The starting design is a 90-residue minibinder that lays its third helix across a largely nonpolar helical surface of the bacterial Death on curing protein, while its N-terminal loop runs along a neighbouring part of the target.

Target sequence: MSEPRWLTRLMIDTIHAELIAEHGGAHSLREGGDQLVGSALDRPRNRLAYVPDADIASLTAALLFGLVKNHGYVDGNKRVGFASAATFLLLNGRLLTASEVEAYDAVIAITQDRLTEDGLTGWLRQHTTG

Starting binder sequence: MPDLYVNFRGLDKEKSLKLMERFFRNIDRLIEKVSDDPELVKELKEIKAEARKEYEDVKSGKVEPDIKKLQDVFSRKNLVFLEYLPKKEQ

Predicted starting complex, target first:
Amino acid sequence: MSEPRWLTRLMIDTIHAELIAEHGGAHSLREGGDQLVGSALDRPRNRLAYVPDADIASLTAALLFGLVKNHGYVDGNKRVGFASAATFLLLNGRLLTASEVEAYDAVIAITQDRLTEDGLTGWLRQHTTG
Amino acid sequence: MPDLYVNFRGLDKEKSLKLMERFFRNIDRLIEKVSDDPELVKELKEIKAEARKEYEDVKSGKVEPDIKKLQDVFSRKNLVFLEYLPKKEQ
């Protein structure tokens, strides 16, 4: 597999700023939040290094799960998680096709520990086209 | 200006036209934002023209909404936005 096009910190911070402007909330990071966001952003590349045959859904799950669970921003972590996942997929020639209800339910399940990262990978495979 | 999370499920004529009207507002703002890069402006104007044709055909009742075409124009606009971001980091 050719190397994926990676989401950058500039991209995710811009996504967050746009979502806060649209939906309201605090722009700020939690204490230690910069490292928490950075750690989540590193997860896809780290996953590919340890699992060289990981597919794009697995890498996207690593990103999304990390952003939601690490909770580095004061507000908007759920929306940033999905928007960043959608952006990562788009950079790599794929479209996230989940409805808003399906996306909300998946993120809530992640926050409630009802959906594992492996489960999220399967969910993404079912809700991605291209 | 990006429409990075857009629900394409359940689109009918009315919802599709409203979605495309939002697309036109956002792509016009993006054209202004990237006005210092003529190649990006040209690309965005081409994408807009494709979307305008789909809009007019759907509005007139000539065709049903084409979900793949909508996904295509949204994706291409969003990719131009993402390409532009590194140039403005400075």
């Amino acid at each position: 597999m050719s190397e994926p096009r990676w989401l950058t910190r500039l991209m995710i911070d811009t996504i967050h700023a746009e979502l806060i402007a649209e939906h309201g909330g605090a722009h700020s990071l939690r204490e230690g939040g910069d490292q928490l966001v950075g750690s989540a952003l590193d997860r896809p590349r780290n996953r590919l290094a340890y699992v060289p045959d990981a597919d794009i859904a697995s890498l996207t799950a690593a990103l999304l799960f990390g952003l939601v669970k690490n909770h580095g921003y004061v507000d908007g972590n759920k929306r940033v998680g999905f928007a960043s996942a959608a952006t990562f997929l788009l950079l790599n020639g794929r479209l996230l096709t989940a409805s808003e209800v399906e996306a909300y339910d998946a993120v809530i399940a992640i926050t409630q520990d009802r959906l594992t990262e492996d489960g999220l990978t399967g969910w993404l495979r079912q809700h991605t086209t291209g | 200006m990006p429409d990075l999370y857009v629900n394409f499920r359940g689109l009918d004529k009315e919802k599709s036209l409203k979605l495309m009207e939002r697309f036109f507002r956002n792509i016009d703002r993006l054209i202004e934002k990237v006005s210092d890069d003529p190649e990006l402006v040209k690309e965005l104007k081409e994408i807009k023209a494709e979307a305008r044709k789909e809009y007019e055909d759907v509005k007139s009742g000539k065709v049903e909404p084409d979900i793949k075409k909508l996904q295509d124009v949204f994706s291409r606009k969003n990719l131009v936005f993402l390409e532009y971001l590194p140039k403005k980091e400075q």

On the binder's third helix, Leu79, Phe81, Leu82 and Leu85 cover target Leu10, Met11, Thr14, Thr87, Leu90 and Leu91. In the binder's loop, Leu4 rests against target Ile15, and Arg9 pairs with target Glu102. Nothing here was measured; all structures and outcomes are computed predictions.

Mutations are always in the binder, and each set is made on the working design, the best one so far.

## Design 1

How does Met1Ile/Tyr5Lys/Leu85Lys/Pro86His affect recognition of the target? Leu85 packs against target Leu10, Met11 and Thr14. Met1 only grazes target Glu18, Tyr5 the target stretch around Ser99, and Pro86 target Leu10.

Prediction: Recognition suffers, and the starting design stays. No reliable binding arrangement emerges. Placing charged lysines beside partly nonpolar surfaces may be costly, though no mutation is tested alone.

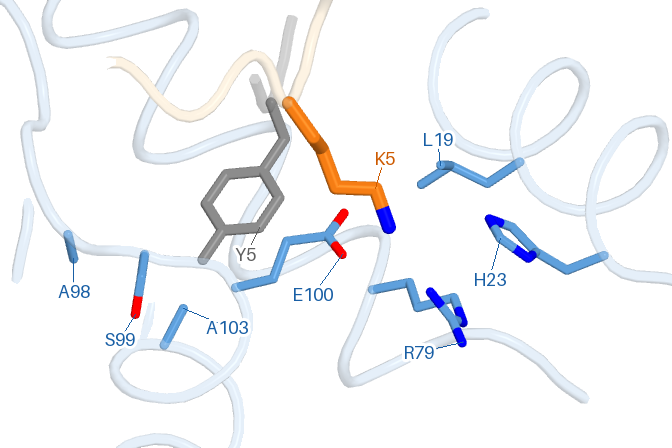
Tyr5Lys near target Ala98, Ser99 and Glu100, with the old side chain gray, the new one orange and target residues blue. Dashes in these pictures mark polar contacts in a single prediction; only those that persist from model to model count as bonds in the text.

## Design 2

Is binding tighter, looser or the same with Pro2Asn/Leu82Arg? Pro2, in the loop, lies against target Glu18, and Leu82 sits among target Met11, Thr87 and Leu91.

Prediction: Looser, so the pair is dropped. The binder cannot be placed with confidence, plausibly because arginine brings a charge into a site suited to hydrocarbon.

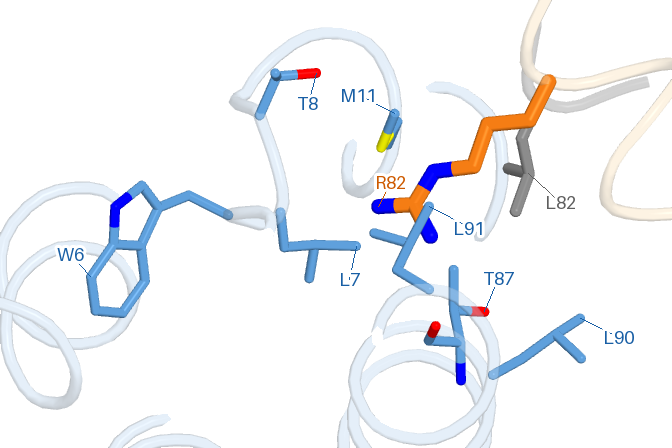
Leu82Arg laid onto the earlier pose, near target Met11, Thr87 and Leu91.

## Design 3

Does Leu85Ala/Glu89Met reduce affinity? Near the end of the third helix, Leu85 covers target Leu10, Met11 and Thr14, and Glu89 meets target Leu10.

Prediction: No, expected affinity stays about the same, and the working design is unchanged. Neither new residue keeps a steady contact, which suggests that this packing is dispensable in the starting design.

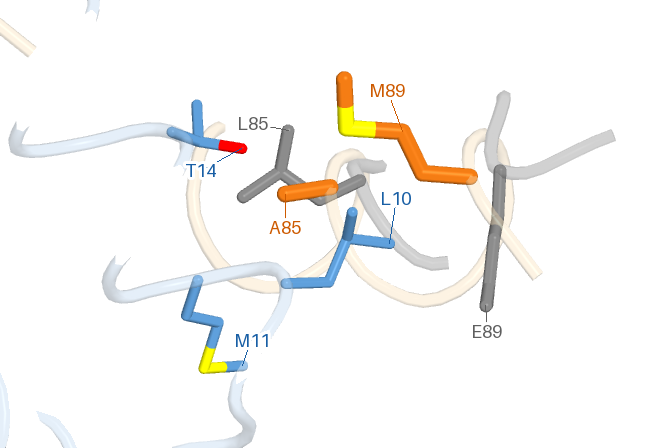
Leu85Ala/Glu89Met beside target Leu10, Met11 and Thr14.

## Design 4

What does Arg9Thr/Gln71Phe do to affinity? Arg9 forms a salt bridge with target Glu102, and Gln71, on the third helix, leans on target Leu95.

Prediction: It lowers it, and neither mutation is kept. The binder's position becomes uncertain. Threonine cannot supply the salt bridge's positive charge, although the bulky phenylalanine could also be responsible.

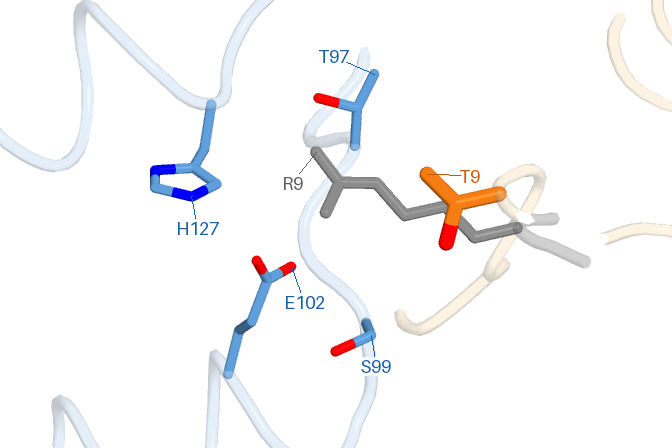
Arg9Thr near target Thr97, Ser99 and Glu102.

## Design 5

How does recognition respond to Asn7Gln/Leu85Asn/Pro86Leu/Glu89Leu? Asn7 touches target Ser99, and Leu85 covers target Leu10, Met11 and Thr14. Glu89 rests on target Leu10, which Pro86 just brushes.

Prediction: Recognition looks essentially the same, and the set is not adopted. The binder shifts: Gln7 meets target Ala98 and Ser99, Leu86 target Met11, and Leu89 target Leu10 and Thr14, while Asn85 grazes target Glu18. Binder Val6 gains a backbone hydrogen bond with target Ala98, and binder Leu4 trades target Ile15 for Ala83. The new leucines seem to take over the surface that Leu85 leaves.

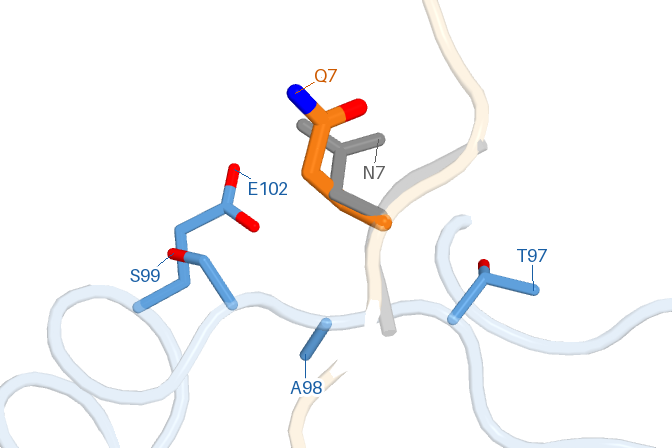
Asn7Gln near target Ala98 and Ser99, with the old binder laid onto the new pose.

## Design 6

What is the verdict on Leu79Asn/Phe81Leu: tighter, looser or the same? Leu79 packs against target Leu90 and Leu91, and Phe81 against target Thr14.

Prediction: Looser, so both are discarded. No dependable pose is found. Polar asparagine is probably a poor partner for the target's leucines, and losing the aromatic ring may add to the cost.

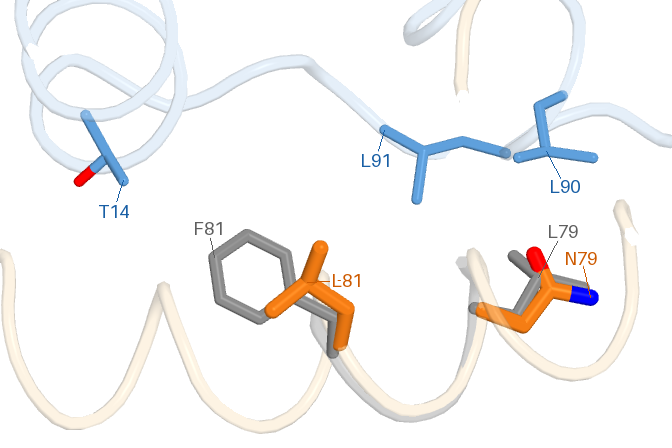
Leu79Asn/Phe81Leu laid onto the earlier pose, beside target Thr14, Leu90 and Leu91.

## Design 7

Does Leu82Trp/Leu85Asn reduce affinity? Both leucines touch target Met11, with Leu82 also reaching target Thr87 and Leu91, and Leu85 target Leu10 and Thr14.

Prediction: Yes, modelled affinity falls, and the starting design remains. The complex is poorly defined. Since Asn85 is tolerated in Design 5, an oversized tryptophan is the likelier cause.

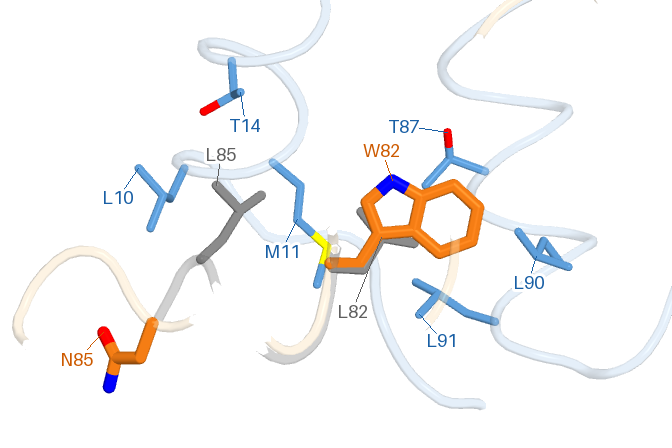
Leu82Trp/Leu85Asn laid onto the earlier pose, near target Met11, Thr14, Thr87 and Leu91.

## Design 8

What happens to affinity with Leu4Tyr/Asp12Asn/Leu30Ile/Glu83Asp? Leu4 touches target Ile15. Asp12 in the loop, Leu30 on the first helix and Glu83 on the third have no lasting target contact.

Prediction: It rises, and this becomes the working design. Tyr4 packs against target Ile15 and Glu18 and hydrogen-bonds to the latter, while Asp83 forms a salt bridge with target Arg5. Binder Tyr5 settles against target Ala98 and Ser99 and bonds to the backbone of target Glu100. Asn12 and Ile30 make no steady contact, so the gain probably comes from Tyr4, Asp83 or both.

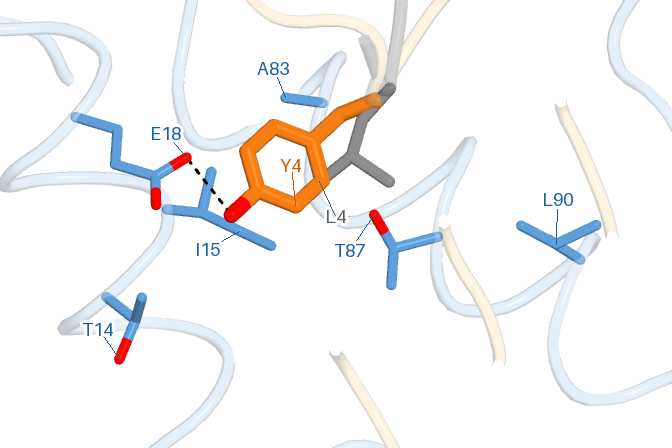
Leu4Tyr beside target Ile15 and Glu18.

## Design 9

What effect does Tyr5His/Ser75Val have on recognition? Tyr5 now packs against target Phe82, Leu96 and Ala98 through Glu100, hydrogen-bonding to that last stretch of backbone. Ser75, on the third helix, skims target Leu90 and Leu95.

Prediction: Recognition suffers greatly, and the pair is rejected. No convincing placement remains. Histidine may lose some of tyrosine's contacts, or branched valine may fit the helix and interface poorly; this design cannot separate the two.

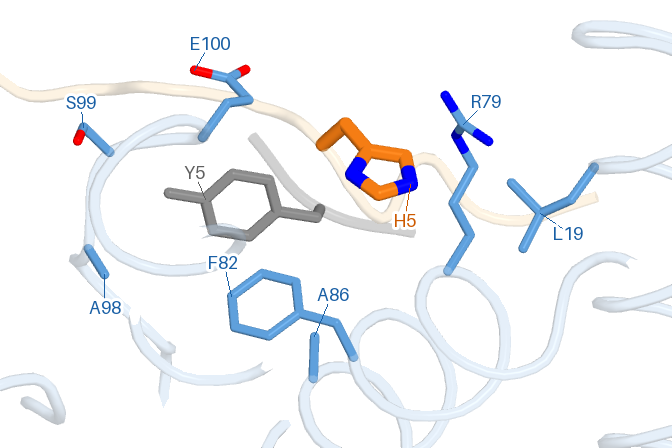
Tyr5His laid onto the earlier pose, near target Phe82, Ala98, Ser99 and Glu100.

## Design 10

Does Tyr4Phe/Ser75Ile make binding tighter, looser or the same? Tyr4 contacts target Ile15 and hydrogen-bonds to target Glu18, while Ser75 lightly touches target Leu90 and Leu95.

Prediction: Looser, so Design 8 stands. The pose is unresolved. Phenylalanine lacks the hydroxyl for that hydrogen bond, and isoleucine may crowd a place where small serine fits.

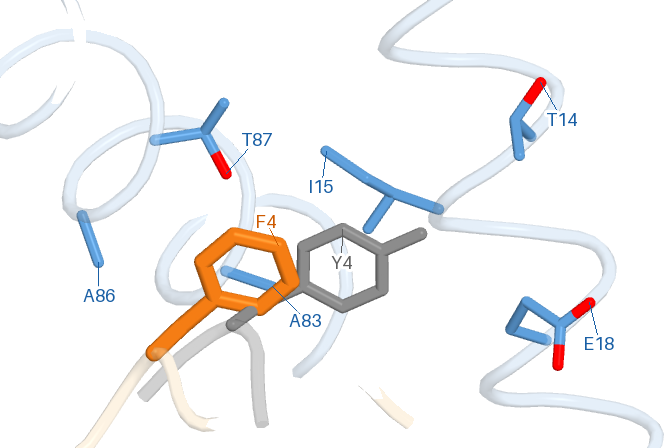
Tyr4Phe near target Ile15, Glu18 and Ala83.

## Design 11

Does Met1Phe/Leu82Ile weaken binding? Met1 has no steady partner, whereas Leu82 nestles among target Met11, Thr87 and Leu91.

Prediction: Yes, computed affinity drops, and neither mutation survives. The binder has no clear position. Isoleucine is as nonpolar as leucine but branches nearer the backbone, so shape may matter here, though an effect of Phe1 is not excluded.

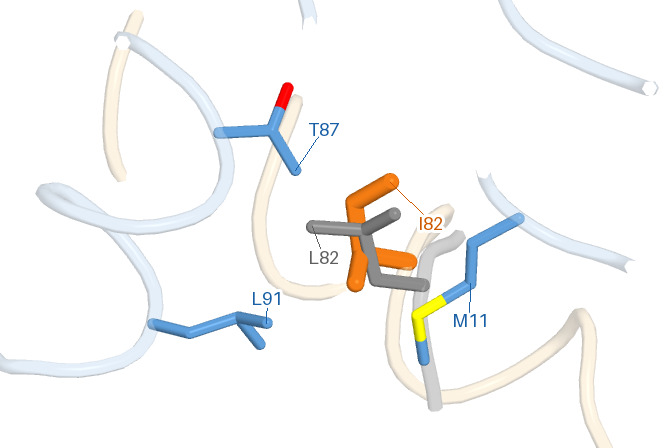
Leu82Ile among target Met11, Thr87 and Leu91.

## Design 12

What does Tyr5Phe/Asn7Gln/Gln71Lys/Leu85Pro do to affinity? Tyr5 bonds to the target backbone from Ala98 to Glu100. Asn7 touches target Ser99, Gln71 target Leu95, and Leu85 target Leu10, Met11 and Thr14.

Prediction: It lowers it sharply, and the set is dropped. No trustworthy complex emerges. Phenylalanine cannot make tyrosine's side-chain hydrogen bonds, and proline may distort the helix in a way that the tolerated alanine and asparagine do not.

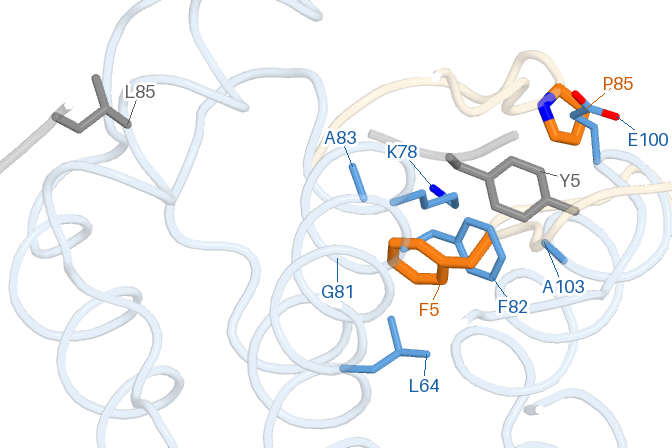
Tyr5Phe/Leu85Pro laid onto the earlier pose, with target Phe82, Glu100 and Ala103.

## Design 13

How does Tyr5Lys/Asn7Arg/Ser75Met/Asp83Trp change recognition? Tyr5 and Asn7 lie against the target around Ser99, Ser75 grazes target Leu90 and Leu95, and Asp83 pairs with target Arg5.

Prediction: Recognition suffers badly, leaving the working design as it is. The new contacts cannot be read reliably. Losing an aromatic ring and a salt bridge while enlarging position 75 could disturb both loop and helix.

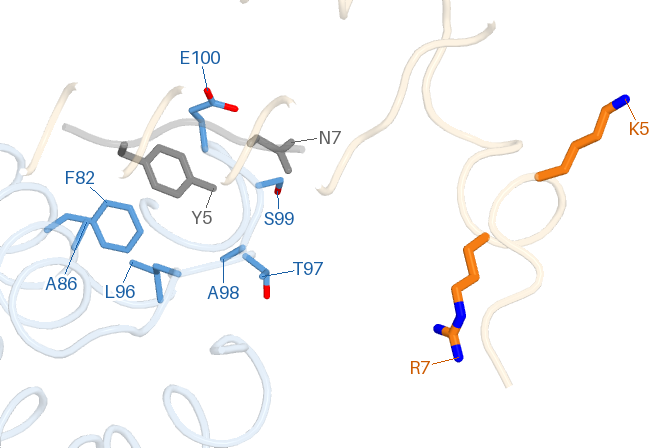
Tyr5Lys/Asn7Arg laid onto the earlier pose, near target Phe82, Ala98 and Ser99.

## Design 14

Is binding tighter, looser or the same after Tyr5Leu/Arg9Trp? Tyr5 packs by target Phe82 and bonds to the backbone of target Ala98 through Glu100. Arg9 bonds to the backbone of target Thr97 and pairs with target Glu102.

Prediction: Much looser, so both are set aside. The binder finds no well-defined seat, perhaps because neither replacement can reproduce the polar links holding its loop to the target.

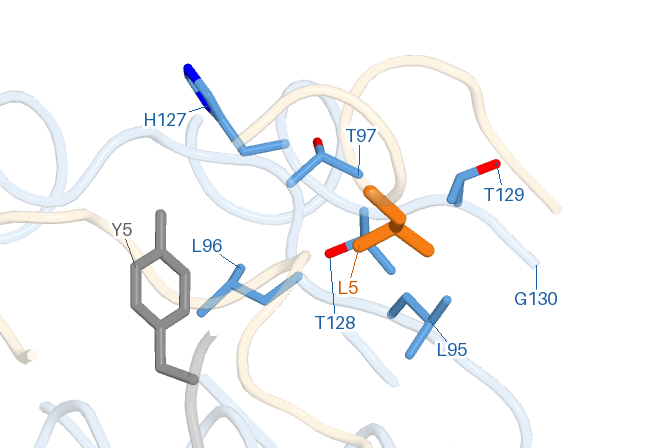
Tyr5Leu laid onto the earlier pose, with target Leu95, Leu96 and Thr97.

## Design 15

Does Gln71Glu/Pro86Gln reduce affinity? On the third helix, Gln71 rests against target Leu95 and Pro86 only brushes target Leu10.

Prediction: No, expected affinity rises greatly, making this the working design. Glu71 still meets target Leu95, and Gln86 hydrogen-bonds to target Arg5. Binder Glu89 now packs against target Thr8 and hydrogen-bonds to it and to the backbone of target Leu10. Replacing proline may let the helix end sit better, though Glu71 could share the credit.

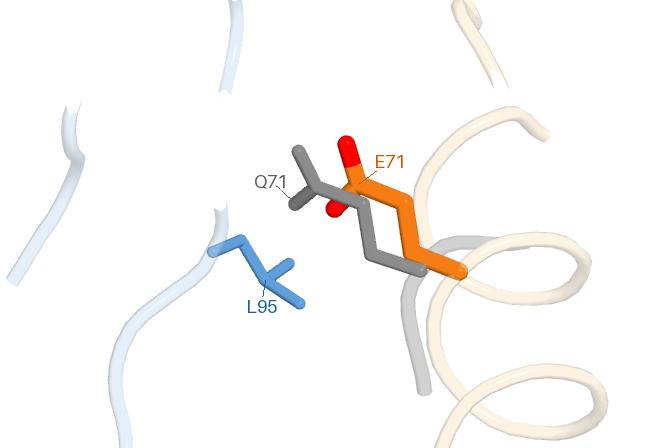
Gln71Glu beside target Leu95.

## Design 16

What does Pro2Met/Tyr5His do to affinity? Pro2 lies against target Glu18, while Tyr5 packs against target Phe82 and Leu96 and holds the backbone of target Ala98 through Glu100.

Prediction: It raises it, and both mutations join the working design. Met2 only skims target Ile15 and Glu18. His5 packs against target Phe82, Ser99 and Glu100 and bonds to the backbone of target Ala98. These contacts do not explain the gain. Histidine's acceptance here suggests that the loss in Design 9 reflects Ser75Val or the different surrounding sequence.

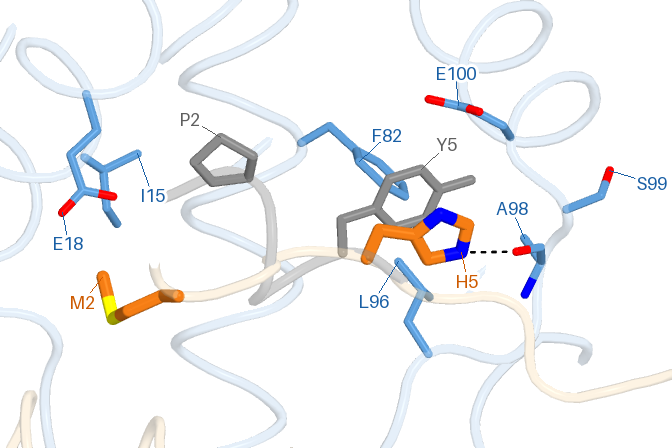
Pro2Met/Tyr5His near target Ile15, Glu18, Phe82 and Ala98.

## Design 17

How does His5Phe/Leu79Ser affect recognition? His5 sits by target Phe82, Ser99 and Glu100 and bonds to the backbone of target Ala98. Leu79 covers target Leu90 and Leu91.

Prediction: Recognition suffers, and the pair is not kept. Phe5 packs against target Phe82, Leu96, Glu100 and Ala103 but loses the hydrogen bond, and Ser79 scarcely reaches target Leu90. Either the missing bond or the lost nonpolar packing could account for the decline.

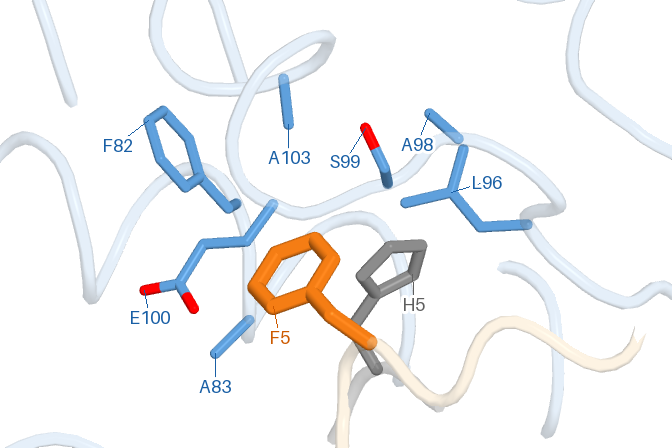
His5Phe among target Phe82, Leu96, Ala98, Glu100 and Ala103.

## What the target wants

The best design overall is Design 16, predicted to be far better than the start. It carries Pro2Met/Leu4Tyr/Tyr5His/Asp12Asn/Leu30Ile/Gln71Glu/Glu83Asp/Pro86Gln, and its interface is modelled with confidence.

Final binder sequence: MMDYHVNFRGLNKEKSLKLMERFFRNIDRIIEKVSDDPELVKELKEIKAEARKEYEDVKSGKVEPDIKKLEDVFSRKNLVFLDYLQKKEQ

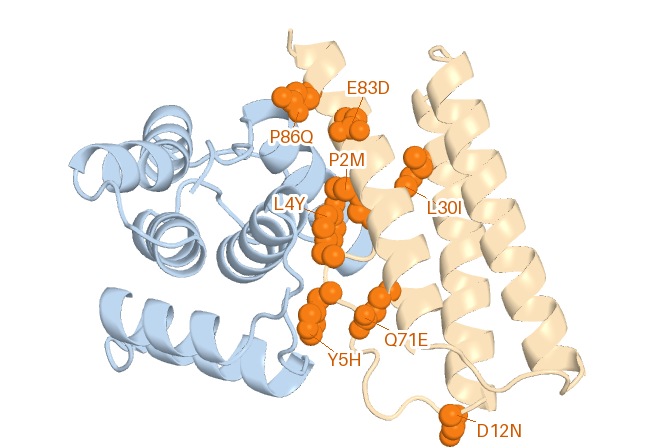
The whole final complex, with the target pale blue, the binder pale orange and side chains that differ from the start as orange spheres.

The predictions favor a helix with a nonpolar centre: binder Leu79 and Leu82 against target Met11, Thr87, Leu90 and Leu91, flanked by binder Phe81 and the more forgiving Leu85. Toward the helix end they favor polar side chains, with binder Asp83 and Gln86 engaging target Arg5, and binder Glu89 engaging target Thr8. Further back, binder Glu71 rests on target Leu95.

In the binder's loop, they favor rings that can also hydrogen-bond: tyrosine at position 4 for target Ile15 and Glu18, and histidine or tyrosine at position 5 for target Phe82 and the backbone around target Ala98.

They disfavor small polar residues at binder position 79, a change of charge, size or branching at 82, larger side chains at 75, lysine or purely nonpolar residues at 5, replacing Arg9, and proline at 85 or 86. Because every design changes several residues together, each of these preferences remains an inference.